# Side-chain replacements in a nanobody against a DUF2087 protein

The target is a DUF2087 domain-containing protein from Streptomyces.

Target sequence: MNAGTHRSVRINHLLTEMRDAPVTTWTTGQVQRLYDTLGFGPQRSTARGDLKHLAARGRLIESGPADDRGYRLSQAGGR

Starting nanobody, numbered sequentially along the chain: EVQVVESGGGLVQPGGSLRLSCAASGFTFSNSRFRMGWYRQAPGNQHERVAIIYSTGLTLYPDSVKGRFTISRDNAKNTGYLQMNSLKSEDTAVYYCATREYDPYYPTPQYWGQGTQVTVSS

The predicted pose of the binder on its target:
């Protein structure tokens, strides 16, 4: 039970993968599959929560219609 | 002591095909949470990611190679592959295999091979 303690590790892996990925825009479903792959659990709500959290902080840019949202690294929050 | 070693590079004419191999040791694709990818670097350019595969089979490609390159793996041989079809002169580069095994509690490094040359020329 380390969800709160390990959120920073999970988000770091997500941002590392988004920075290193050959694609610019990620869907919630792609992040959900990534998290399941990395052992952070299969729940879509985990992926959606992190993406909304990061978008609210300006680290990601949310785009697209409500049923097909995409997320990409903000240029100001990039490395 | 995770290691990856590339092979399969060579000289090919435009429109031709090559298959690159990435032999892994120090971990197993079948038992690990991993990302494996192919990257390339041409002289005078920055490196470019050309394919990624995750342990669940999720794959990602940039538009520059989508539809022409296919990343895959053979767990019995502990080897990843990059099938490159319809090759163009702009695909000429040193190709690198790289892998990362993920841990849910700790950051992990990426391990790189030494590279294999692909040359697409008449």

All structures and binding effects here are computed predictions, not measurements.

## Thr56Asn and Tyr105Ser

In which direction do Thr56Asn in the binder's CDR2 and Tyr105Ser in its CDR3 shift affinity?

Result: Neither direction; predicted affinity is about the same. Thr56 rests against target Thr37 and hydrogen-bonds to it. Asn56 bonds to that residue through its own backbone and also to the backbone of target Arg33, while binder Ser55 gains a bond to target Thr37. Ser105 gives up the tyrosine's faint contact with target Asn2. The starting design remains the parent sequence, on which the next variant is built.

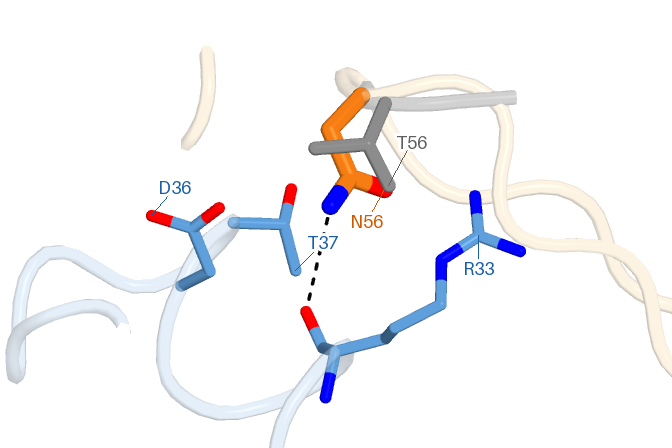
Thr56Asn near target Arg33, Asp36 and Thr37, with the old side chain gray, the new one orange and target residues blue. Throughout, dashed lines are the polar contacts of just the one model drawn; some don't hold up in repeat predictions, and the text doesn't count them.

## Leu60Tyr and Tyr61Ala

What is your verdict on Leu60Tyr with Tyr61Ala, both in CDR2: a help, a hindrance, or neither?

Result: A hindrance to predicted binding, so the parent sequence stays. Leu60 lies against a nonpolar patch of target Pro22, Val23 and Trp26, whose edge Tyr61 only grazes. The variant cannot be placed reliably on the target. A hydroxyl may suit the patch poorly, or losing the ring at 61 may unsettle the binder itself.

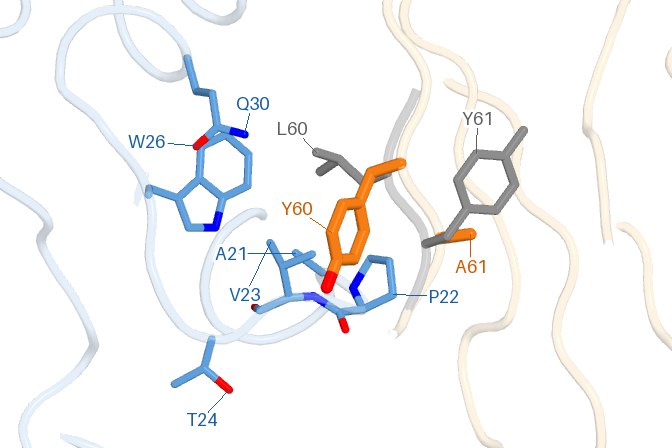
Leu60Tyr and Tyr61Ala laid onto the parent's pose, near target Pro22, Val23 and Trp26.

## Leu58Ile and Tyr102Arg

How do Leu58Ile in CDR2 and Tyr102Arg in CDR3 alter recognition of the target?

Result: Predicted recognition worsens, and neither is kept. Leu58 leans on target Arg33, while Tyr102 contacts target Glu17 and Leu38 and hydrogen-bonds to the glutamate. Arginine could in principle pair with that acid, but no dependable complex emerges. The cost may come from losing the ring or from moving the branch point at 58.

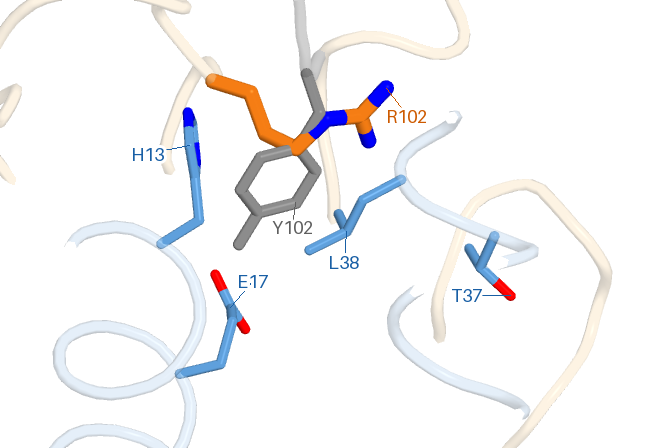
Tyr102Arg beside target His13, Glu17, Thr37 and Leu38.

## Thr56Ser and Leu60Phe

Which way does affinity move with Thr56Ser and Leu60Phe in CDR2?

Result: Upward; predicted affinity rises, and both enter the parent sequence. Ser56 preserves the contact and hydrogen bond with target Thr37. Where Leu60 meets target Pro22, Val23 and Trp26, Phe60 meets Trp26 and Gln30. An aromatic ring against the target's tryptophan is a plausible source of the gain, although this variant does not separate the two replacements.

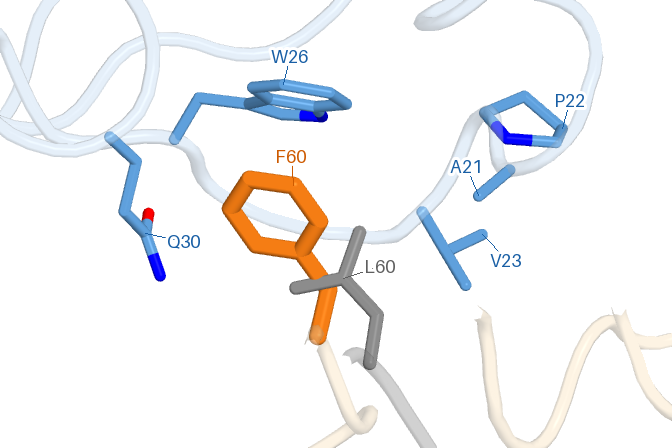
Leu60Phe among target Pro22, Val23, Trp26 and Gln30.

## Leu58Phe and Asp103Glu

Are Leu58Phe in CDR2 and Asp103Glu in CDR3 a help, a hindrance, or neither?

Result: A large hindrance in the prediction, and both are discarded. Leu58 now sits against target Arg33 and Leu34, and the backbone of Asp103 hydrogen-bonds to target His13. The variant's placement is uncertain. A ring at 58 may crowd the target helix, and a longer acid at 103 offers no obvious benefit to a backbone bond.

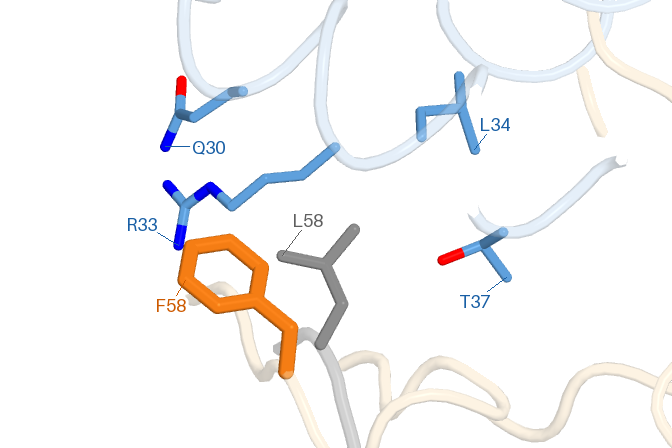
Leu58Phe laid onto the parent's pose, beside target Gln30, Arg33, Leu34 and Thr37.

## Ser55Tyr

What does Ser55Tyr in CDR2 do to recognition?

Result: Predicted recognition is essentially unchanged, so serine stays. Ser55 only brushes target Thr37, whereas Tyr55 hydrogen-bonds to its backbone. Elsewhere, the backbone of binder Pro104 gains a bond to target His13, but binder Arg100 loses its salt bridge to target Glu17. These changes may cancel out.

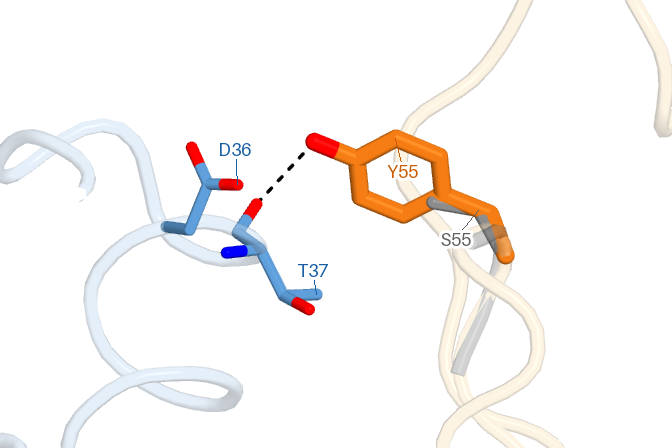
Ser55Tyr next to target Asp36 and Thr37.

## Leu58Glu

Can you predict how Leu58Glu in CDR2 shifts affinity?

Result: Steeply downward in the prediction, so leucine is retained. Leu58 contacts target Arg33 and Leu34. The arginine might seem to invite an acid, yet the variant finds no convincing binding arrangement. This spot probably favors nonpolar contact with the target's leucine and the carbon stem of its arginine, where a carboxylate would be costly to bury.

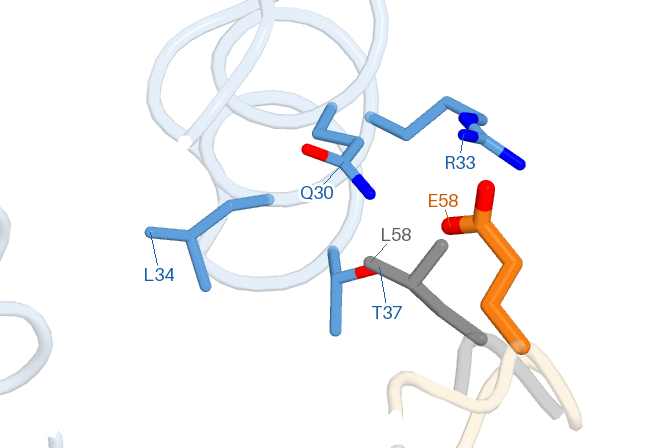
Leu58Glu superimposed on the parent's pose, facing target Arg33 and Leu34.

## Arg35His and Gln110Asn

How would you judge Arg35His in CDR1 with Gln110Asn in CDR3: help, hindrance, or neither?

Result: A severe hindrance to modelled binding, and the parent sequence stands. Arg35 forms salt bridges with target Glu17 and Asp20, while Gln110 has no lasting contact. The new interface is unresolved, but histidine is shorter than arginine and mostly neutral, making position 35 the likelier cause.

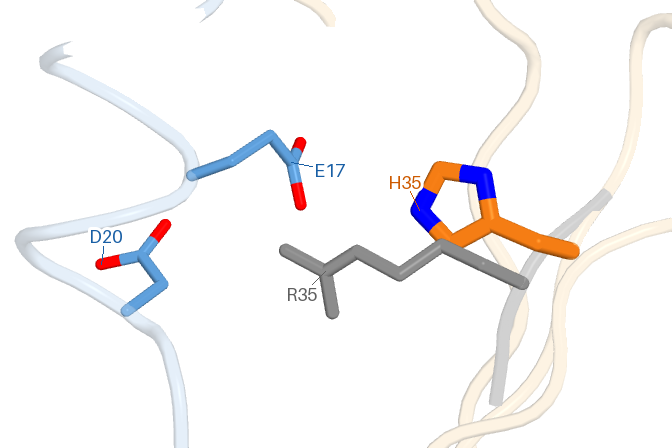
Arg35His opposite target Glu17 and Asp20.

## Arg35Asn

How does Arg35Asn alone alter the way the binder recognises the target?

Result: Predicted recognition worsens greatly, and arginine stays. Target Glu17 and Asp20 lie about a helical turn apart, where one arginine can engage both. Asparagine has neither that reach nor that charge, and the variant has no well-defined bound position. This single replacement suggests that the salt bridges anchor the interface.

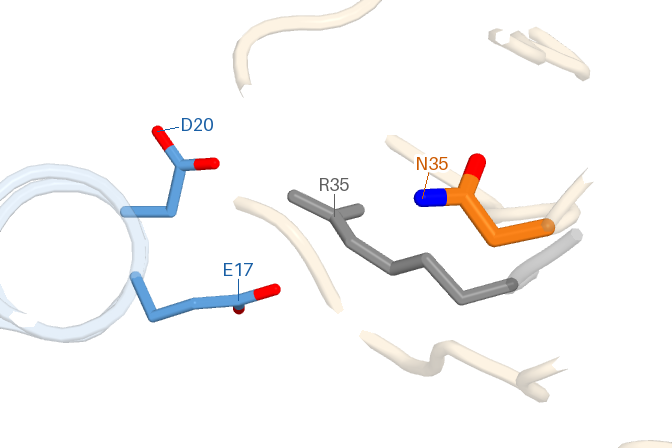
Arg35Asn with target Glu17 and Asp20.

## Ser55Arg and Pro107Gln

In which direction do Ser55Arg in CDR2 and Pro107Gln in CDR3 move affinity?

Result: Downward; computed affinity drops sharply, and neither is kept. Ser55 and Pro107 merely skim target Thr37 and His13, respectively, and the variant's contacts cannot be trusted, so contacts do not explain the loss. Proline may help hold CDR3 in shape, or a charge at 55 may be unwelcome.

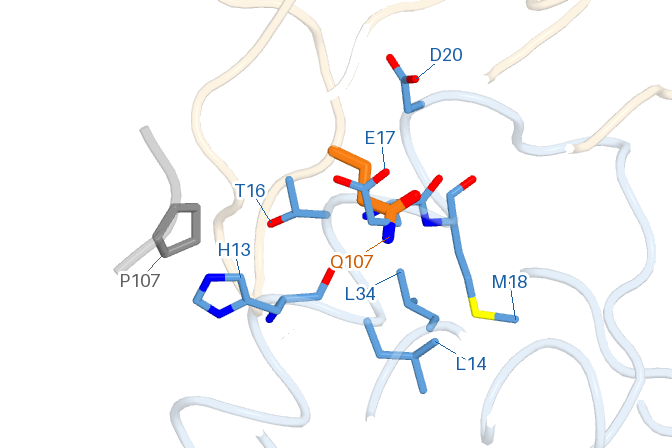
Pro107Gln laid onto the parent's pose, near target His13, Thr16, Glu17 and Asp20.

## Tyr54Trp

Does Tyr54Trp in CDR2 help binding, hinder it, or do neither?

Result: It strongly hinders predicted binding and is set aside. Tyr54 fits against target Glu17, Leu34 and Thr37 and hydrogen-bonds to the glutamate. With tryptophan, no reliable complex appears. The side chain is still aromatic, but it lacks the hydroxyl and may be too broad for this site between helices.

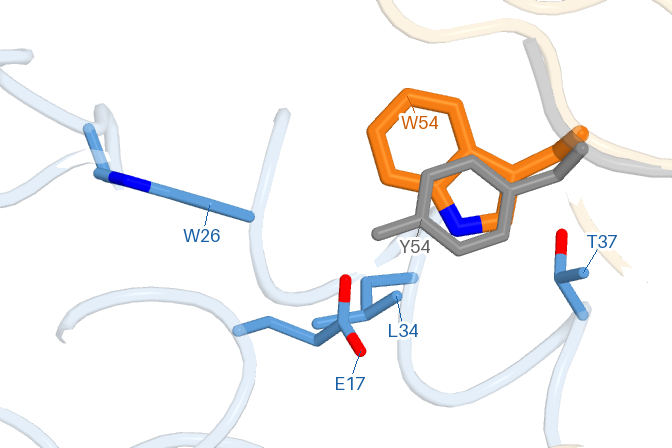
Tyr54Trp overlaid on the parent's pose, among target Glu17, Trp26, Leu34 and Thr37.

## Phe60His and Tyr105His

How does recognition respond to Phe60His in CDR2 and Tyr105His in CDR3?

Result: It is predicted to worsen greatly, leaving the parent sequence unchanged. Phe60 rests on target Trp26 and Gln30, and in this parent Tyr105 reaches target Met1 and His6. Where the histidines would sit is unclear. Their smaller, more polar rings may supply too little nonpolar surface at either site.

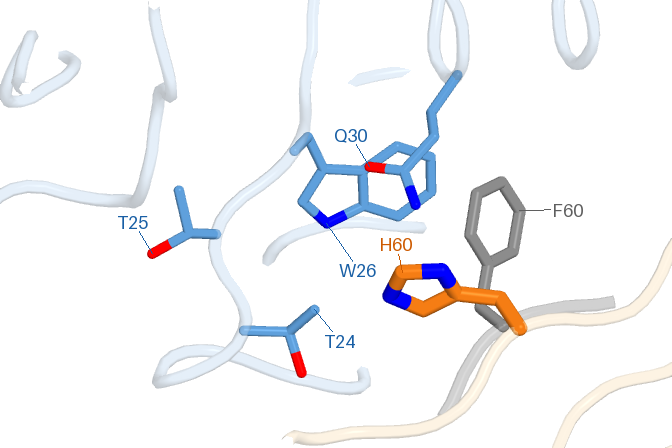
Phe60His laid onto the parent's pose, near target Trp26 and Gln30.

## Arg35Lys and Leu58Tyr

Where do you expect affinity to go with Arg35Lys in CDR1 and Leu58Tyr in CDR2?

Result: Far downward, by prediction, and both are dropped. The variant has no clear binding geometry. Lysine keeps the charge but lacks the forked head with which arginine can span target Glu17 and Asp20. Tyrosine, like phenylalanine earlier, may be too bulky where leucine meets target Arg33 and Leu34. Either could be responsible.

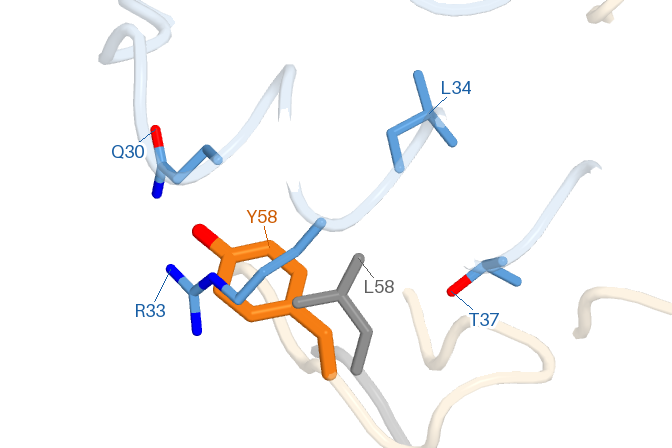
Leu58Tyr superimposed on the parent's pose, beside target Gln30, Arg33 and Leu34.

## Tyr106Met and Pro107His

What is your verdict on Tyr106Met and Pro107His, neighbours in CDR3?

Result: A major hindrance to predicted binding, so neither carries forward. Tyr106 lightly touches target Val9 and His13, and Pro107 grazes the same histidine. Such slight contacts do not account for the loss, and the variant cannot be positioned with certainty. Both variants lacking Pro107 fare badly, hinting at a role in loop shape, though neither isolates it.

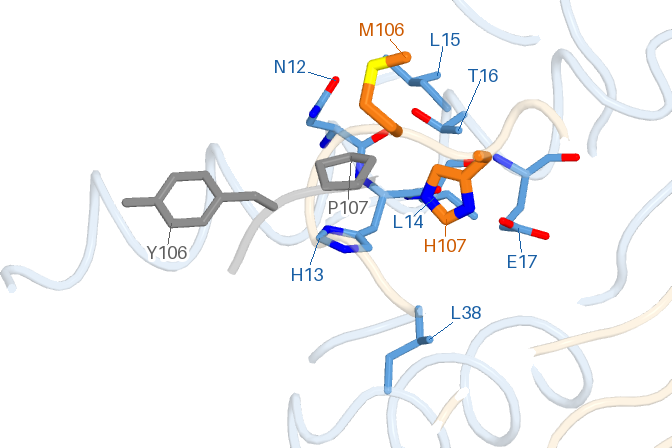
Tyr106Met and Pro107His laid onto the parent's pose, near target His13, Thr16 and Glu17.

## Tyr54Asn

How does Tyr54Asn in CDR2 affect recognition?

Result: Modelled recognition becomes far worse, and tyrosine stays. Asparagine can form hydrogen bonds, but is probably too short to reach target Glu17 while covering Leu34 and Thr37 as tyrosine does. No trustworthy complex results. Since both a larger and a smaller residue lose here, the site appears to favor tyrosine's particular pairing of ring and hydroxyl.

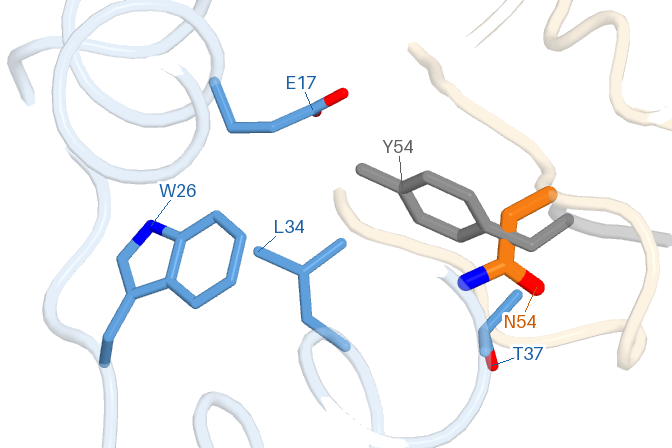
Tyr54Asn among target Glu17, Trp26, Leu34 and Thr37.

## Ser56Gln

Which way does Ser56Gln in CDR2 shift affinity?

Result: Upward; predicted affinity rises greatly, and Gln56 joins the parent sequence. Glutamine still lies against target Thr37 but loses serine's hydrogen bond to it. Binder Asp103 also loses its backbone bond to target His13, and binder Tyr105 leaves target Met1. These contacts do not explain the gain, though they suggest that a hydrogen bond from position 56 is dispensable.

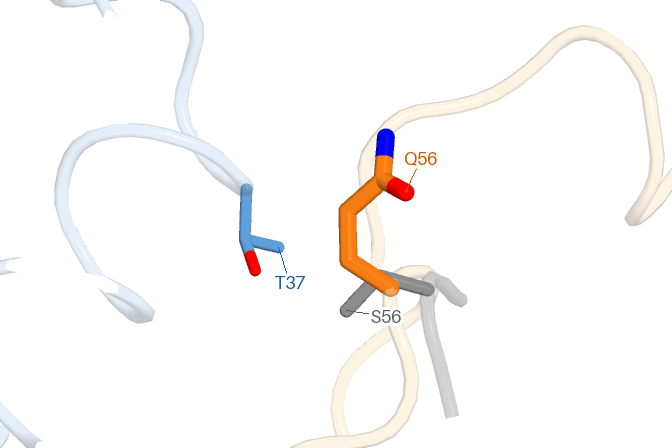
Ser56Gln against target Thr37.

## Gln56Arg and Tyr102Phe

Would you call Gln56Arg in CDR2 with Tyr102Phe in CDR3 a help, a hindrance, or neither?

Result: A help to predicted binding, and both are carried forward. Arg56 keeps contact with target Thr37 and adds a salt bridge to target Asp36. Phe102 gives up the hydrogen bond to target Glu17 but still lies against Glu17 and Leu38, and binder Asp103 regains its backbone bond to target His13. The new charge pair is an attractive explanation, but its share cannot be separated.

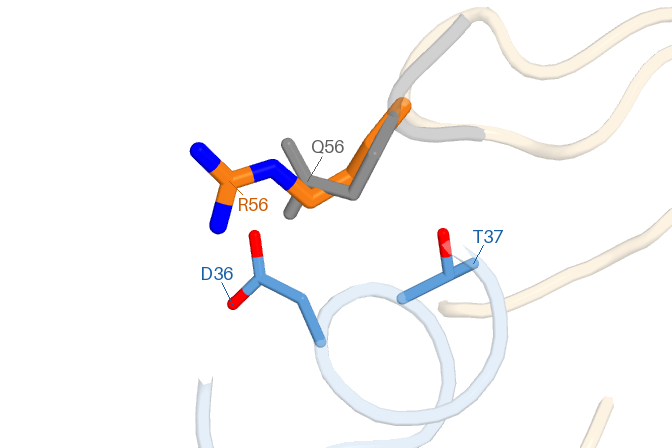
Gln56Arg beside target Asp36 and Thr37.

## Arg56Thr and Phe102Met

What happens to recognition with Arg56Thr in CDR2 and Phe102Met in CDR3?

Result: Predicted recognition worsens, so the parent sequence holds. Thr56 trades the salt bridge to target Asp36 for a hydrogen bond to target Thr37. Met102 touches target Glu17 and Leu38, as phenylalanine does. Binder Pro104 gains contact with target Val9 and His13, and binder Tyr105 with that valine, but the binder's Arg33 loses target Thr37, Leu38 and Gly39. The losses apparently outweigh the gains.

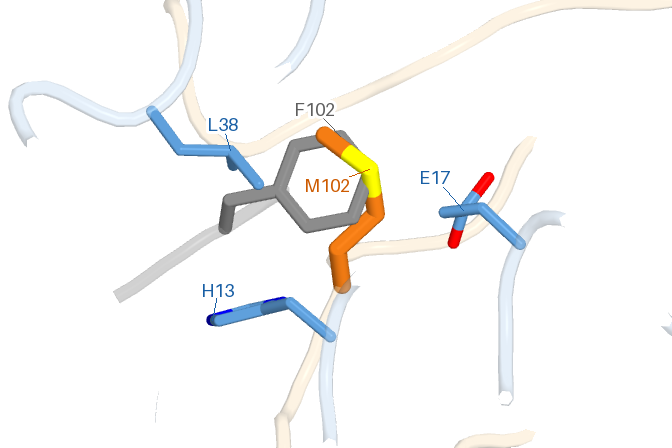
Phe102Met near target His13, Glu17 and Leu38.

## Arg56Asn and Phe60Leu

In which direction do Arg56Asn and Phe60Leu in CDR2 take affinity?

Result: Downward; predicted affinity falls a long way, and neither is adopted. Asn56 hydrogen-bonds to target Thr37 and the backbone of target Arg33, but the salt bridge to target Asp36 disappears. Leu60 keeps target Pro22, Val23 and Trp26 while losing phenylalanine's contact with Gln30. Binder Arg35 also packs less against target Asp20, and binder Leu58 loses target Leu34. Added hydrogen bonds seem unable to repay the lost charge pair and packing.

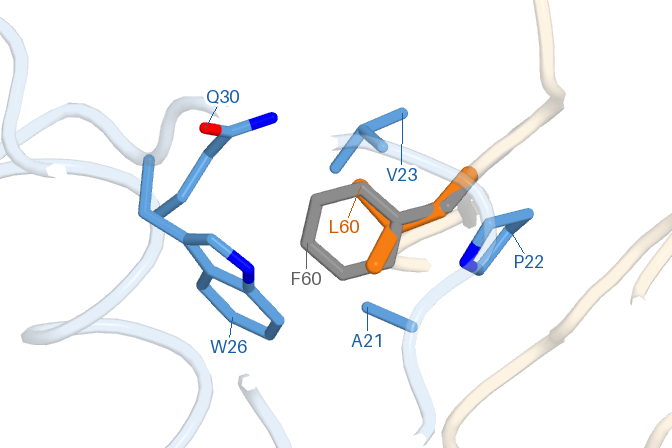
Phe60Leu among target Pro22, Val23, Trp26 and Gln30.

## What this target wants from a binder

The best design is the variant made with Gln56Arg and Tyr102Phe. It differs from the start by Thr56Arg, Leu60Phe and Tyr102Phe, and is predicted to bind far better, with a well-defined modelled interface.

Final sequence: EVQVVESGGGLVQPGGSLRLSCAASGFTFSNSRFRMGWYRQAPGNQHERVAIIYSRGLTFYPDSVKGRFTISRDNAKNTGYLQMNSLKSEDTAVYYCATREFDPYYPTPQYWGQGTQVTVSS

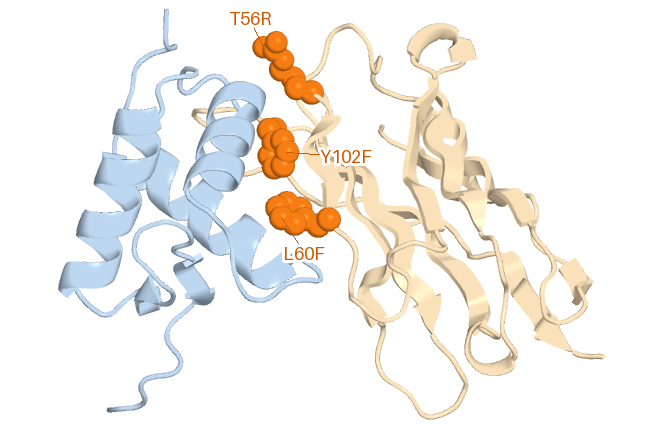
The whole final complex, with the target pale blue, the binder pale orange and the side chains that differ from the start as orange spheres.

The predictions favor long, positive side chains opposite the target's acids. Binder Arg35 bridges target Glu17 and Asp20, binder Arg100 also pairs with that glutamate, and binder Arg56 reaches target Asp36. Charge is probably only part of the story at 56, since neutral glutamine alone brings a large predicted gain over serine.

They also favor closely fitted rings and nonpolar groups: tyrosine at 54 against target Glu17, Leu34 and Thr37, leucine at 58 along target Gln30, Arg33 and Leu34, and phenylalanine at 60 over target Pro22, Val23, Trp26 and Gln30. At 102, an aromatic ring seems suitable even without a hydroxyl. The evidence at 60 and 102 comes only from paired replacements.

Other contacts persist but go untested. Binder Arg49, in the framework, hydrogen-bonds to the backbone of target Arg19 and Asp20, binder Ile52 and Pro62 rest on target Pro22, and binder Arg33 covers target Leu38.

The predictions argue against shortening or neutralising binder Arg35, resizing Tyr54, or putting an acid at 58. More tentatively, they disfavor aromatic rings at 58, polar rings at 60, and replacing Pro107, however lightly it touches the target. Overall, they favor matched charges and snug packing over simply adding hydrogen bonds.